The target is a quercetin dioxygenase-like cupin family protein from Nocardiopsis.

Target sequence: MADFATTDARVEFDHGHTEAVHLGGQFLNRMTLEPGWRWSEHMGAEAGTDLCMRTHTCLGMEGTLAFRTADGEEQRVGPGQVAFIPPGHDAWVEGDEPAVIVEWSMDR

Starting nanobody, numbered sequentially along the chain: QVQLQESGGGLVQAGGSLRLSCAASGSGSVPLLYGWYRQAPGKQRELVAHSLRKGETDYADSVKGRFTISRDNAKNTVYLQMNSLKPEDTAVYYCNANLLLRYLGNEDYWGQGTQVTVSS

Here is the predicted structure of the unmutated complex.
Amino acid sequence: MADFATTDARVEFDHGHTEAVHLGGQFLNRMTLEPGWRWSEHMGAEAGTDLCMRTHTCLGMEGTLAFRTADGEEQRVGPGQVAFIPPGHDAWVEGDEPAVIVEWSMDR
Amino acid sequence: QVQLQESGGGLVQAGGSLRLSCAASGSGSVPLLYGWYRQAPGKQRELVAHSLRKGETDYADSVKGRFTISRDNAKNTVYLQMNSLKPEDTAVYYCNANLLLRYLGNEDYWGQGTQVTVSS
């Protein structure tokens, strides 16, 4: 069993933070993203790419995270929804409330 | 830029011992996880042991009681003490480290591998 509230694995960034736990041989991340957050704006320069090239499976906990895939399709993840996000995506918080998601990568 | 460098491999007789070391350089923080993996010719790479920053360890069943993973966070170094070695332990051993990066999430890094050969 693991708990995001007690983990020492936490990173802060502009417009949010990420907490990590390790369970069942994999890392799970809880991302808390403030209104105005956008991957291409806040993450891309440090990652060295224009778009996120990772694969994610995620569960929405609070708020709304929108994403656009390489084919130009846009989708949204809200509370209780689960999404698969392929490489080559941009993502952003929609609305005035923080987006909280739990994510894990299938790329191990 | 994070780099991992293994050392301590070599040739040893069955029943002998070796200690592998892996130094991580270029990281801004202590890795969340260190791991040792191995790959014998014609086989898939398999987990040998891992050590989480919070102290948890886990081992493959085939090495439990014989191998011990340990870490020195001040030196960013992980070790694998291998005792009671058997010919079936012969493989290339790879060091792995996982870091939580501010903008990329969890990222795995791998060393180039070190050969361990156990003769009968």
């Amino acid at each position: 069993m693991a708990d995001f509230a007690t983990t020492d694995a936490r990173v802060e960034f502009d417009h949010g933070h990420t907490e990590a736990v390790h369970l069942g041989g994999q890392f799970l991340n809880r991302m808390t993203l403030e209104p105005g957050w956008r991957w291409s704006e806040h993450m891309g320069a440090e990652a060295g790419t224009d778009l996120c090239m990772r694969t994610h499976t995620c569960l929405g906990m609070e708020g709304t995270l929108a994403f656009r895939t390489a084919d130009g399709e846009e989708q949204r993840v809200g509370p209780g929804q689960v999404a698969f996000i392929p490489p080559g995506h941009d993502a952003w918080v929609e609305g005035d409330e923080p987006a909280v998601i739990v994510e894990w990568s299938m790329d191990r | 830029q994070v780099q991992l460098q293994e050392s301590g491999g070599g040739l040893v007789q069955a029943g002998g011992s070796l200690r592998l070391s892996c130094a991580a350089s270029g990281s801004g923080s202590v890795p969340l996880l260190y791991g040792w993996y191995r790959q014998a010719p014609g086989k898939q790479r398999e987990l040998v042991a891992h050590s989480l920053r919070k102290g948890e360890t886990d081992y493959a069943d085939s090495v439990k009681g014989r191998f011990t993973i340990s870490r020195d966070n001040a030196k960013n170094t992980v070790y694998l003490q291998m005792n009671s070695l058997k010919p079936e332990d012969t493989a290339v051993y790879y060091c792995n480290a996982n870091l939580l990066l501010r903008y990329l999430g969890n990222e795995d890094y791998w060393g180039q591998g070190t050969q361990v050969t156990v003769s009968s």

Every structure and binding outcome described here is a computed prediction, not a measurement.

## Mutant 1: N106K

N106K is predicted to be strongly unfavorable for binding. In the binder's CDR3 loop, Asn106 lies against target Phe27 and hydrogen-bonds to target Asn29, while its backbone bonds to target Arg54. With lysine, no reliable binding arrangement emerges. A long, positive side chain probably suits this spot beside an arginine poorly. The starting design remains the running best.

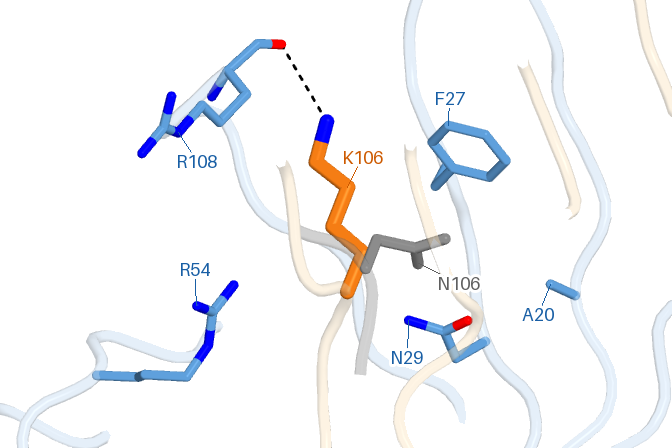
N106K with target Phe27, Asn29 and Arg54, showing the old side chain in gray, the new one in orange and target residues in blue. Only one of the repeated predictions is pictured each time, with dashes for its possible hydrogen bonds; only those that persist from model to model count as bonds in the text.

## Mutant 2: L52T

Carrying L52T, the binder is predicted to bind better than the running best, and the swap is kept. Leu52 in CDR2 rests on target His22, which threonine only grazes. Binder Val30 meets target Ala9, and binder Leu32 shifts from there to target Ala20, although CDR2 loses some contact with target Asp8. A smaller, more polar residue may let the loops settle better.

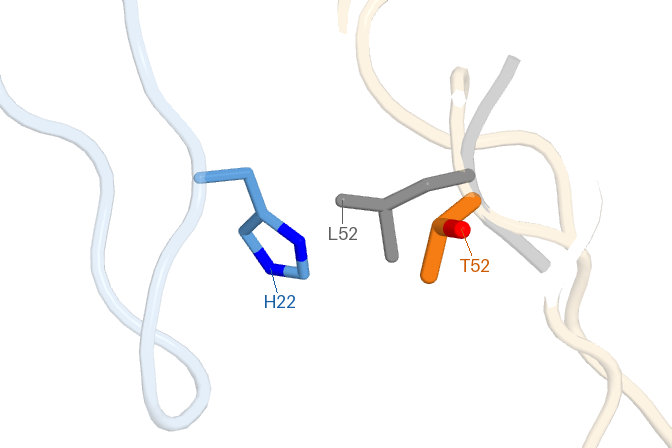
L52T beside target His22.

## Mutant 3: E107G

For E107G, the computed result is a large loss in binding relative to the running best. Glu107 in CDR3 forms a salt bridge with target Arg54, and the glycine mutant cannot be placed on the target with confidence. Losing the charge pair, perhaps along with loop rigidity, is the likely cause.

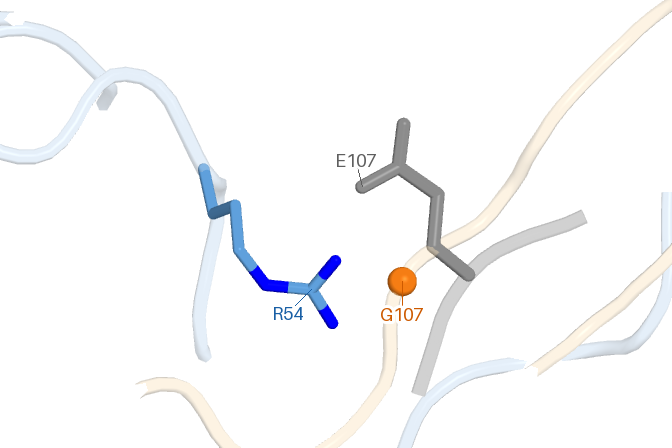
E107G beside target Arg54.

## Mutant 4: P31V + Y103I + D108Q

The complex with the P31V + Y103I + D108Q mutant is modelled as tighter than with the running best, and all three swaps carry forward. In CDR3, Ile103 keeps tyrosine's contacts with target Met43 and Glu46, reaches target Ala47 and adds a backbone hydrogen bond to target Trp39. Neighboring Leu104 gains contact with target Phe13.

Binder position 31 in CDR1 has no steady contact before or after, and position 108 in CDR3 only skims the target's C-terminus. The contacts suggest that isoleucine fits the helical patch better, but this mutant cannot separate the three swaps.

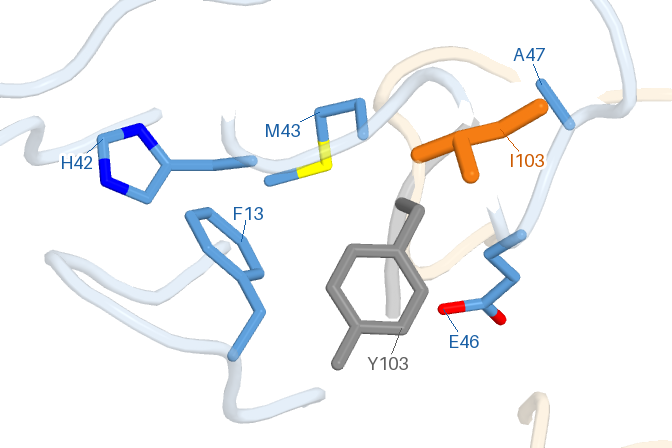
Y103I among target Phe13, Met43, Glu46 and Ala47.

## Mutant 5: L104G

In the L104G mutant, predicted binding is about as strong as in the running best, which keeps its leucine. Leu104 in CDR3 nestles among target Phe13, Met31, Leu33 and Trp37. Glycine gives up these hydrophobic contacts but retains the backbone hydrogen bond to target Arg54. New contacts, from binder His50 to target Arg108 and binder Arg53 to target Asp8, may compensate.

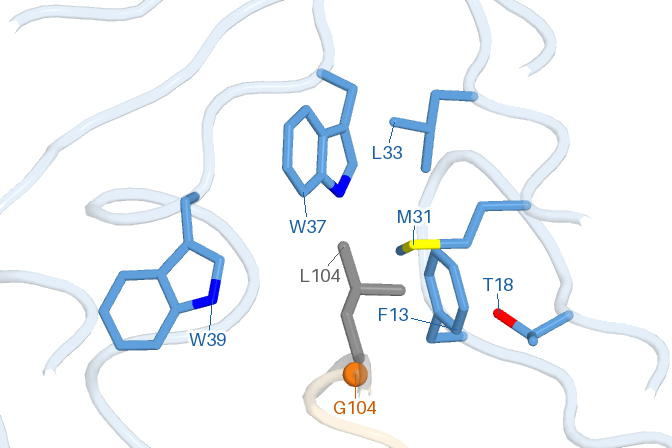
L104G among target Phe13, Met31, Leu33 and Trp37.

## Mutant 6: L101E

L101E is expected to be unfavorable for binding. Leu101 in CDR3 leans on target Arg54. Glutamate forms no salt bridge with that arginine and merely brushes target Val11, while several CDR1 and CDR3 contacts shift. Nonpolar contact with the arginine seems more useful here than another negative charge.

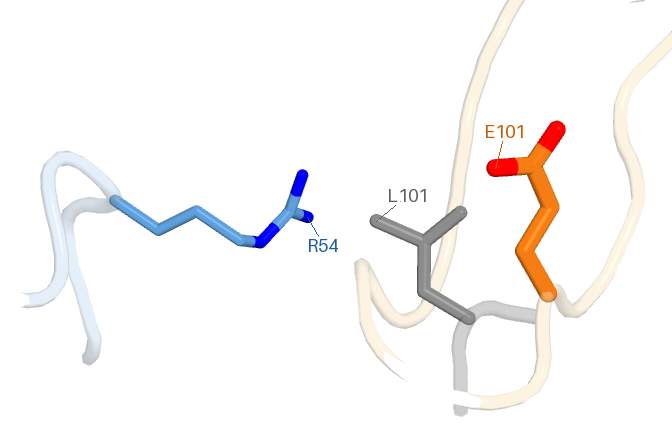
L101E beside target Arg54.

## Mutant 7: T52L + K54G + I103Y

Carrying T52L + K54G + I103Y, the binder is predicted to bind far worse than the running best. In CDR2, Leu52 touches target His22 and Phe27, and position 54 has no steady contact either way. Binder Tyr103 still covers target Met43, Glu46 and Ala47, but the backbone bond to target Trp39 disappears. Two swaps reverse changes from earlier gains, and either or both could contribute.

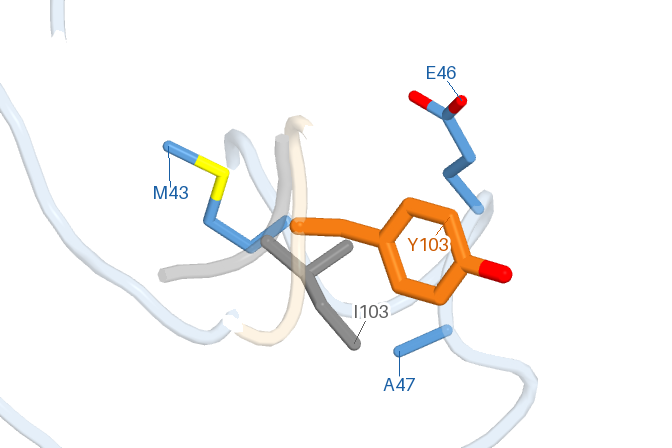
I103Y against target Met43, Glu46 and Ala47.

## Mutant 8: L100R + N106T + E107Q

For L100R + N106T + E107Q, the computed result is a large loss in binding, with no dependable model of the complex. In the running best, binder Leu100 lies across target Arg10, Val11, Thr18 and Ala20, binder Asn106 bonds to target Asn29, and binder Glu107 pairs with target Arg54. Disturbing any of these CDR3 contacts could account for the loss.

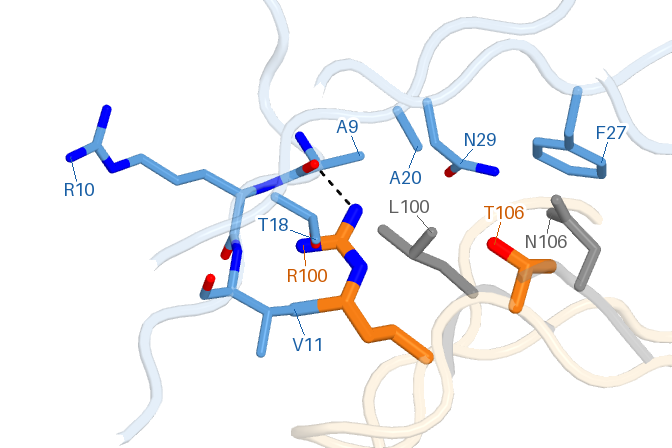
L100R + N106T with target Val11, Thr18, Ala20, Phe27 and Asn29.

## Mutant 9: I103S

The complex with the I103S mutant is modelled as much less tight than with the running best. Serine hydrogen-bonds to target Glu46 but loses target Met43, Ala47 and the backbone bond to Trp39. Binder Leu104 also leaves target Phe13, Met31 and Trp37. Isoleucine's nonpolar bulk probably helps position this whole stretch of CDR3.

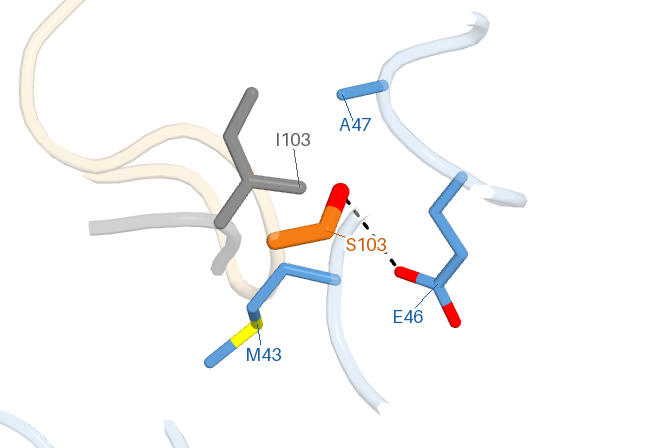
I103S against target Met43, Glu46 and Ala47.

## Mutant 10: I103K

In the I103K mutant, predicted binding is far weaker than in the running best. Lysine lies along target Met43 and Glu46 without forming a salt bridge, and loses target Ala47 and the Trp39 backbone bond. New links from binder His50 and Asp58 to target Arg108 do not make up for this. Nonpolar fit appears to matter more here than an opposing charge.

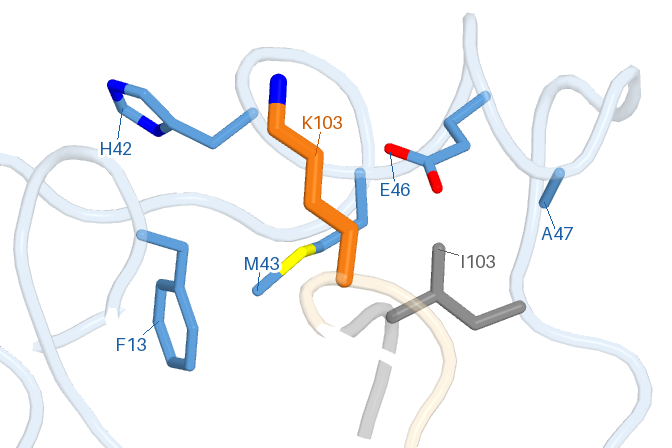
I103K with target His42, Met43, Glu46 and Ala47.

## Mutant 11: L104K

L104K is predicted to be unfavorable for binding. Lysine keeps the backbone bond to target Arg54 but rests on target Ala47, away from leucine's hydrophobic pocket, and binder Ile103 loses its bond to target Trp39. Since glycine is tolerated, the cost probably comes from a charged side chain displacing the loop, more than from an empty pocket.

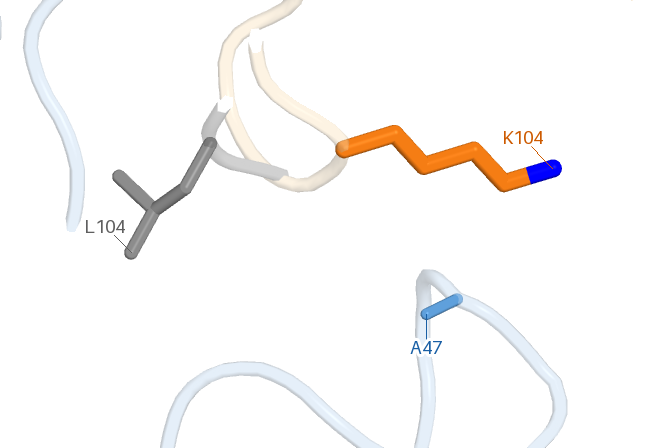
L104K near target Ala47, with the old binder laid onto the new pose.

## Mutant 12: L100E

Carrying L100E, the binder is expected to bind far worse than the running best. Leu100 in CDR3 covers the target's strands at Arg10, Val11, Thr18 and Ala20, whereas glutamate yields no trustworthy placement. Burying a charge on this largely nonpolar surface is probably costly, even with an arginine nearby.

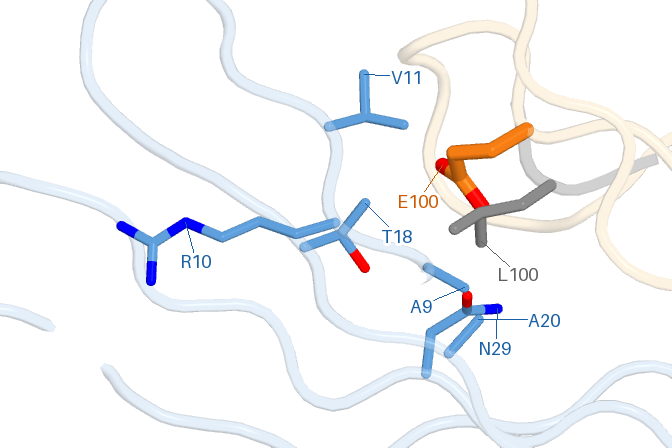
L100E with target Arg10, Val11, Thr18 and Ala20.

## Mutant 13: T52D

For T52D, the computed result is a gain in binding, and this mutant becomes the running best. Where threonine hardly reaches target His22, aspartate sits against it and forms a hydrogen bond. Binder His50 now meets target Asp107 and Arg108, and binder Asp58 forms a salt bridge with that arginine. These gains apparently outweigh the contacts lost between binder Leu33 and target His22, and between binder Asn106 and target Phe27.

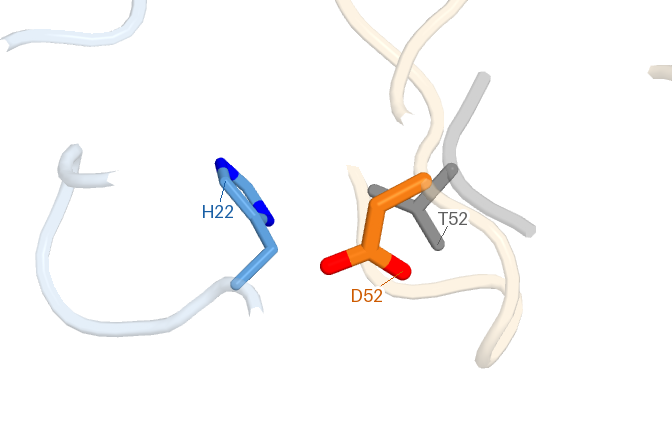
T52D beside target His22.

## Mutant 14: D52N

The complex with the D52N mutant is modelled as less tight than with the running best. Asparagine keeps both the contact and the hydrogen bond with target His22, so local contacts do not explain the drop. The negative charge may matter, as may links lost elsewhere, from binder His50, Arg53 and Arg102 to target Asp107, Ala9 and Glu12, respectively.

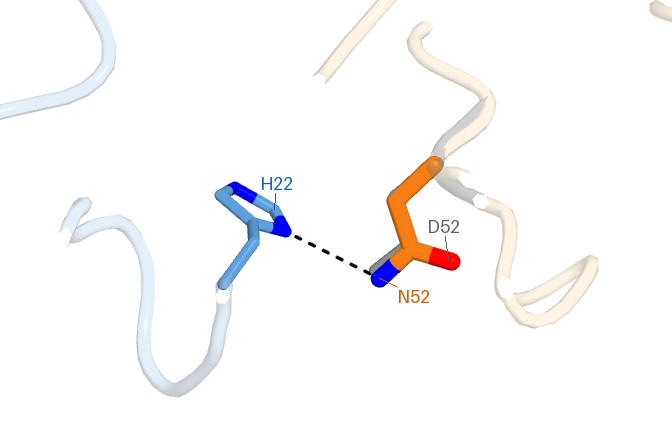
D52N beside target His22.

## Mutant 15: D52G + I103L + L104I

In the D52G + I103L + L104I mutant, predicted binding is far weaker than in the running best. Binder Gly52 lets go of target His22. Binder Leu103 retains target Met43 and Ala47 but loses Glu46 and the Trp39 backbone bond. Binder Ile104 stays engaged, touching target Met31, Trp37, Trp39 and His56. The losses at 52 and 103 are plausible causes, though no swap is isolated.

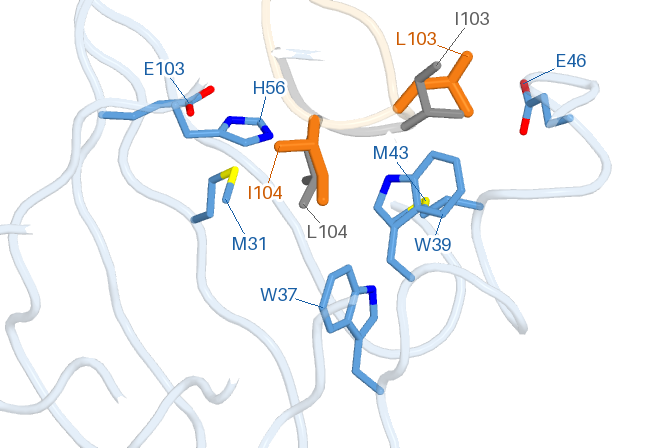
I103L + L104I among target Met31, Trp37, Trp39, Met43 and His56.

## Mutant 16: L33K + K54H + I103V

L33K + K54H + I103V is predicted to be strongly unfavorable for binding. Lys33 in CDR1 gains a salt bridge with target Asp107, but binder His50 and Asp58 lose their hold on the target's C-terminus. His54 in CDR2 drops lysine's faint contacts. Binder Val103 touches the same helical residues as isoleucine, yet lacks the bond to target Trp39. Each swap's share of the loss is unknown.

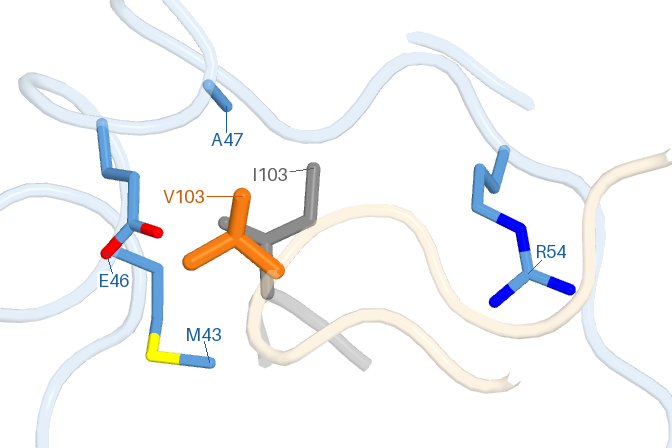
I103V with target Met43, Glu46, Ala47 and Arg54.

## Overall best design

The best design is mutant 13, which carries P31V + L52D + Y103I + D108Q relative to the start. It is predicted to bind far better than the starting nanobody, with a confidently modelled interface.

Final sequence: QVQLQESGGGLVQAGGSLRLSCAASGSGSVVLLYGWYRQAPGKQRELVAHSDRKGETDYADSVKGRFTISRDNAKNTVYLQMNSLKPEDTAVYYCNANLLLRILGNEQYWGQGTQVTVSS

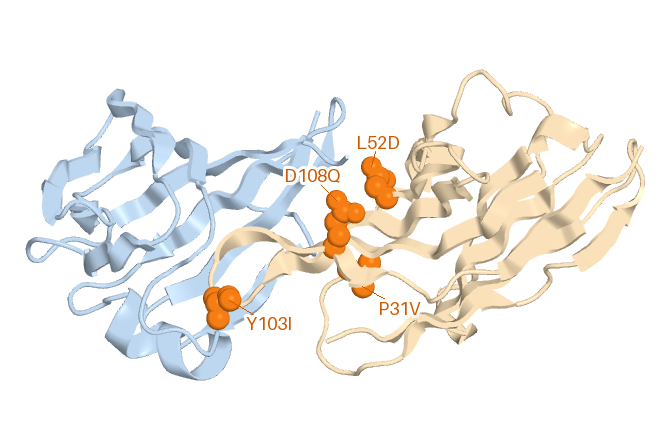
The whole final complex, with the target in pale blue, the binder in pale orange and side chains that differ from the start as orange spheres.

## What this target wants

The predictions favor an interface carried mainly by CDR3. They prefer leucine at binder position 100, over target Val11 and Ala20, and leucine rather than glutamate at 101. At 103 they favor isoleucine against the target's Met43, Glu46 and Ala47. It is the only residue tried there that shows the backbone bond to target Trp39. Binder Leu104 fills a hydrophobic pocket, although glycine does about as well.

The favored polar anchors are binder Asn106 for target Asn29, binder Glu107 for target Arg54 and, in CDR2, Asp52 for target His22. The predictions argue against glutamate at binder positions 100 and 101, lysine at 103, 104 and 106, serine at 103, glycine at 107, and replacing Asp52 even with the similarly shaped asparagine.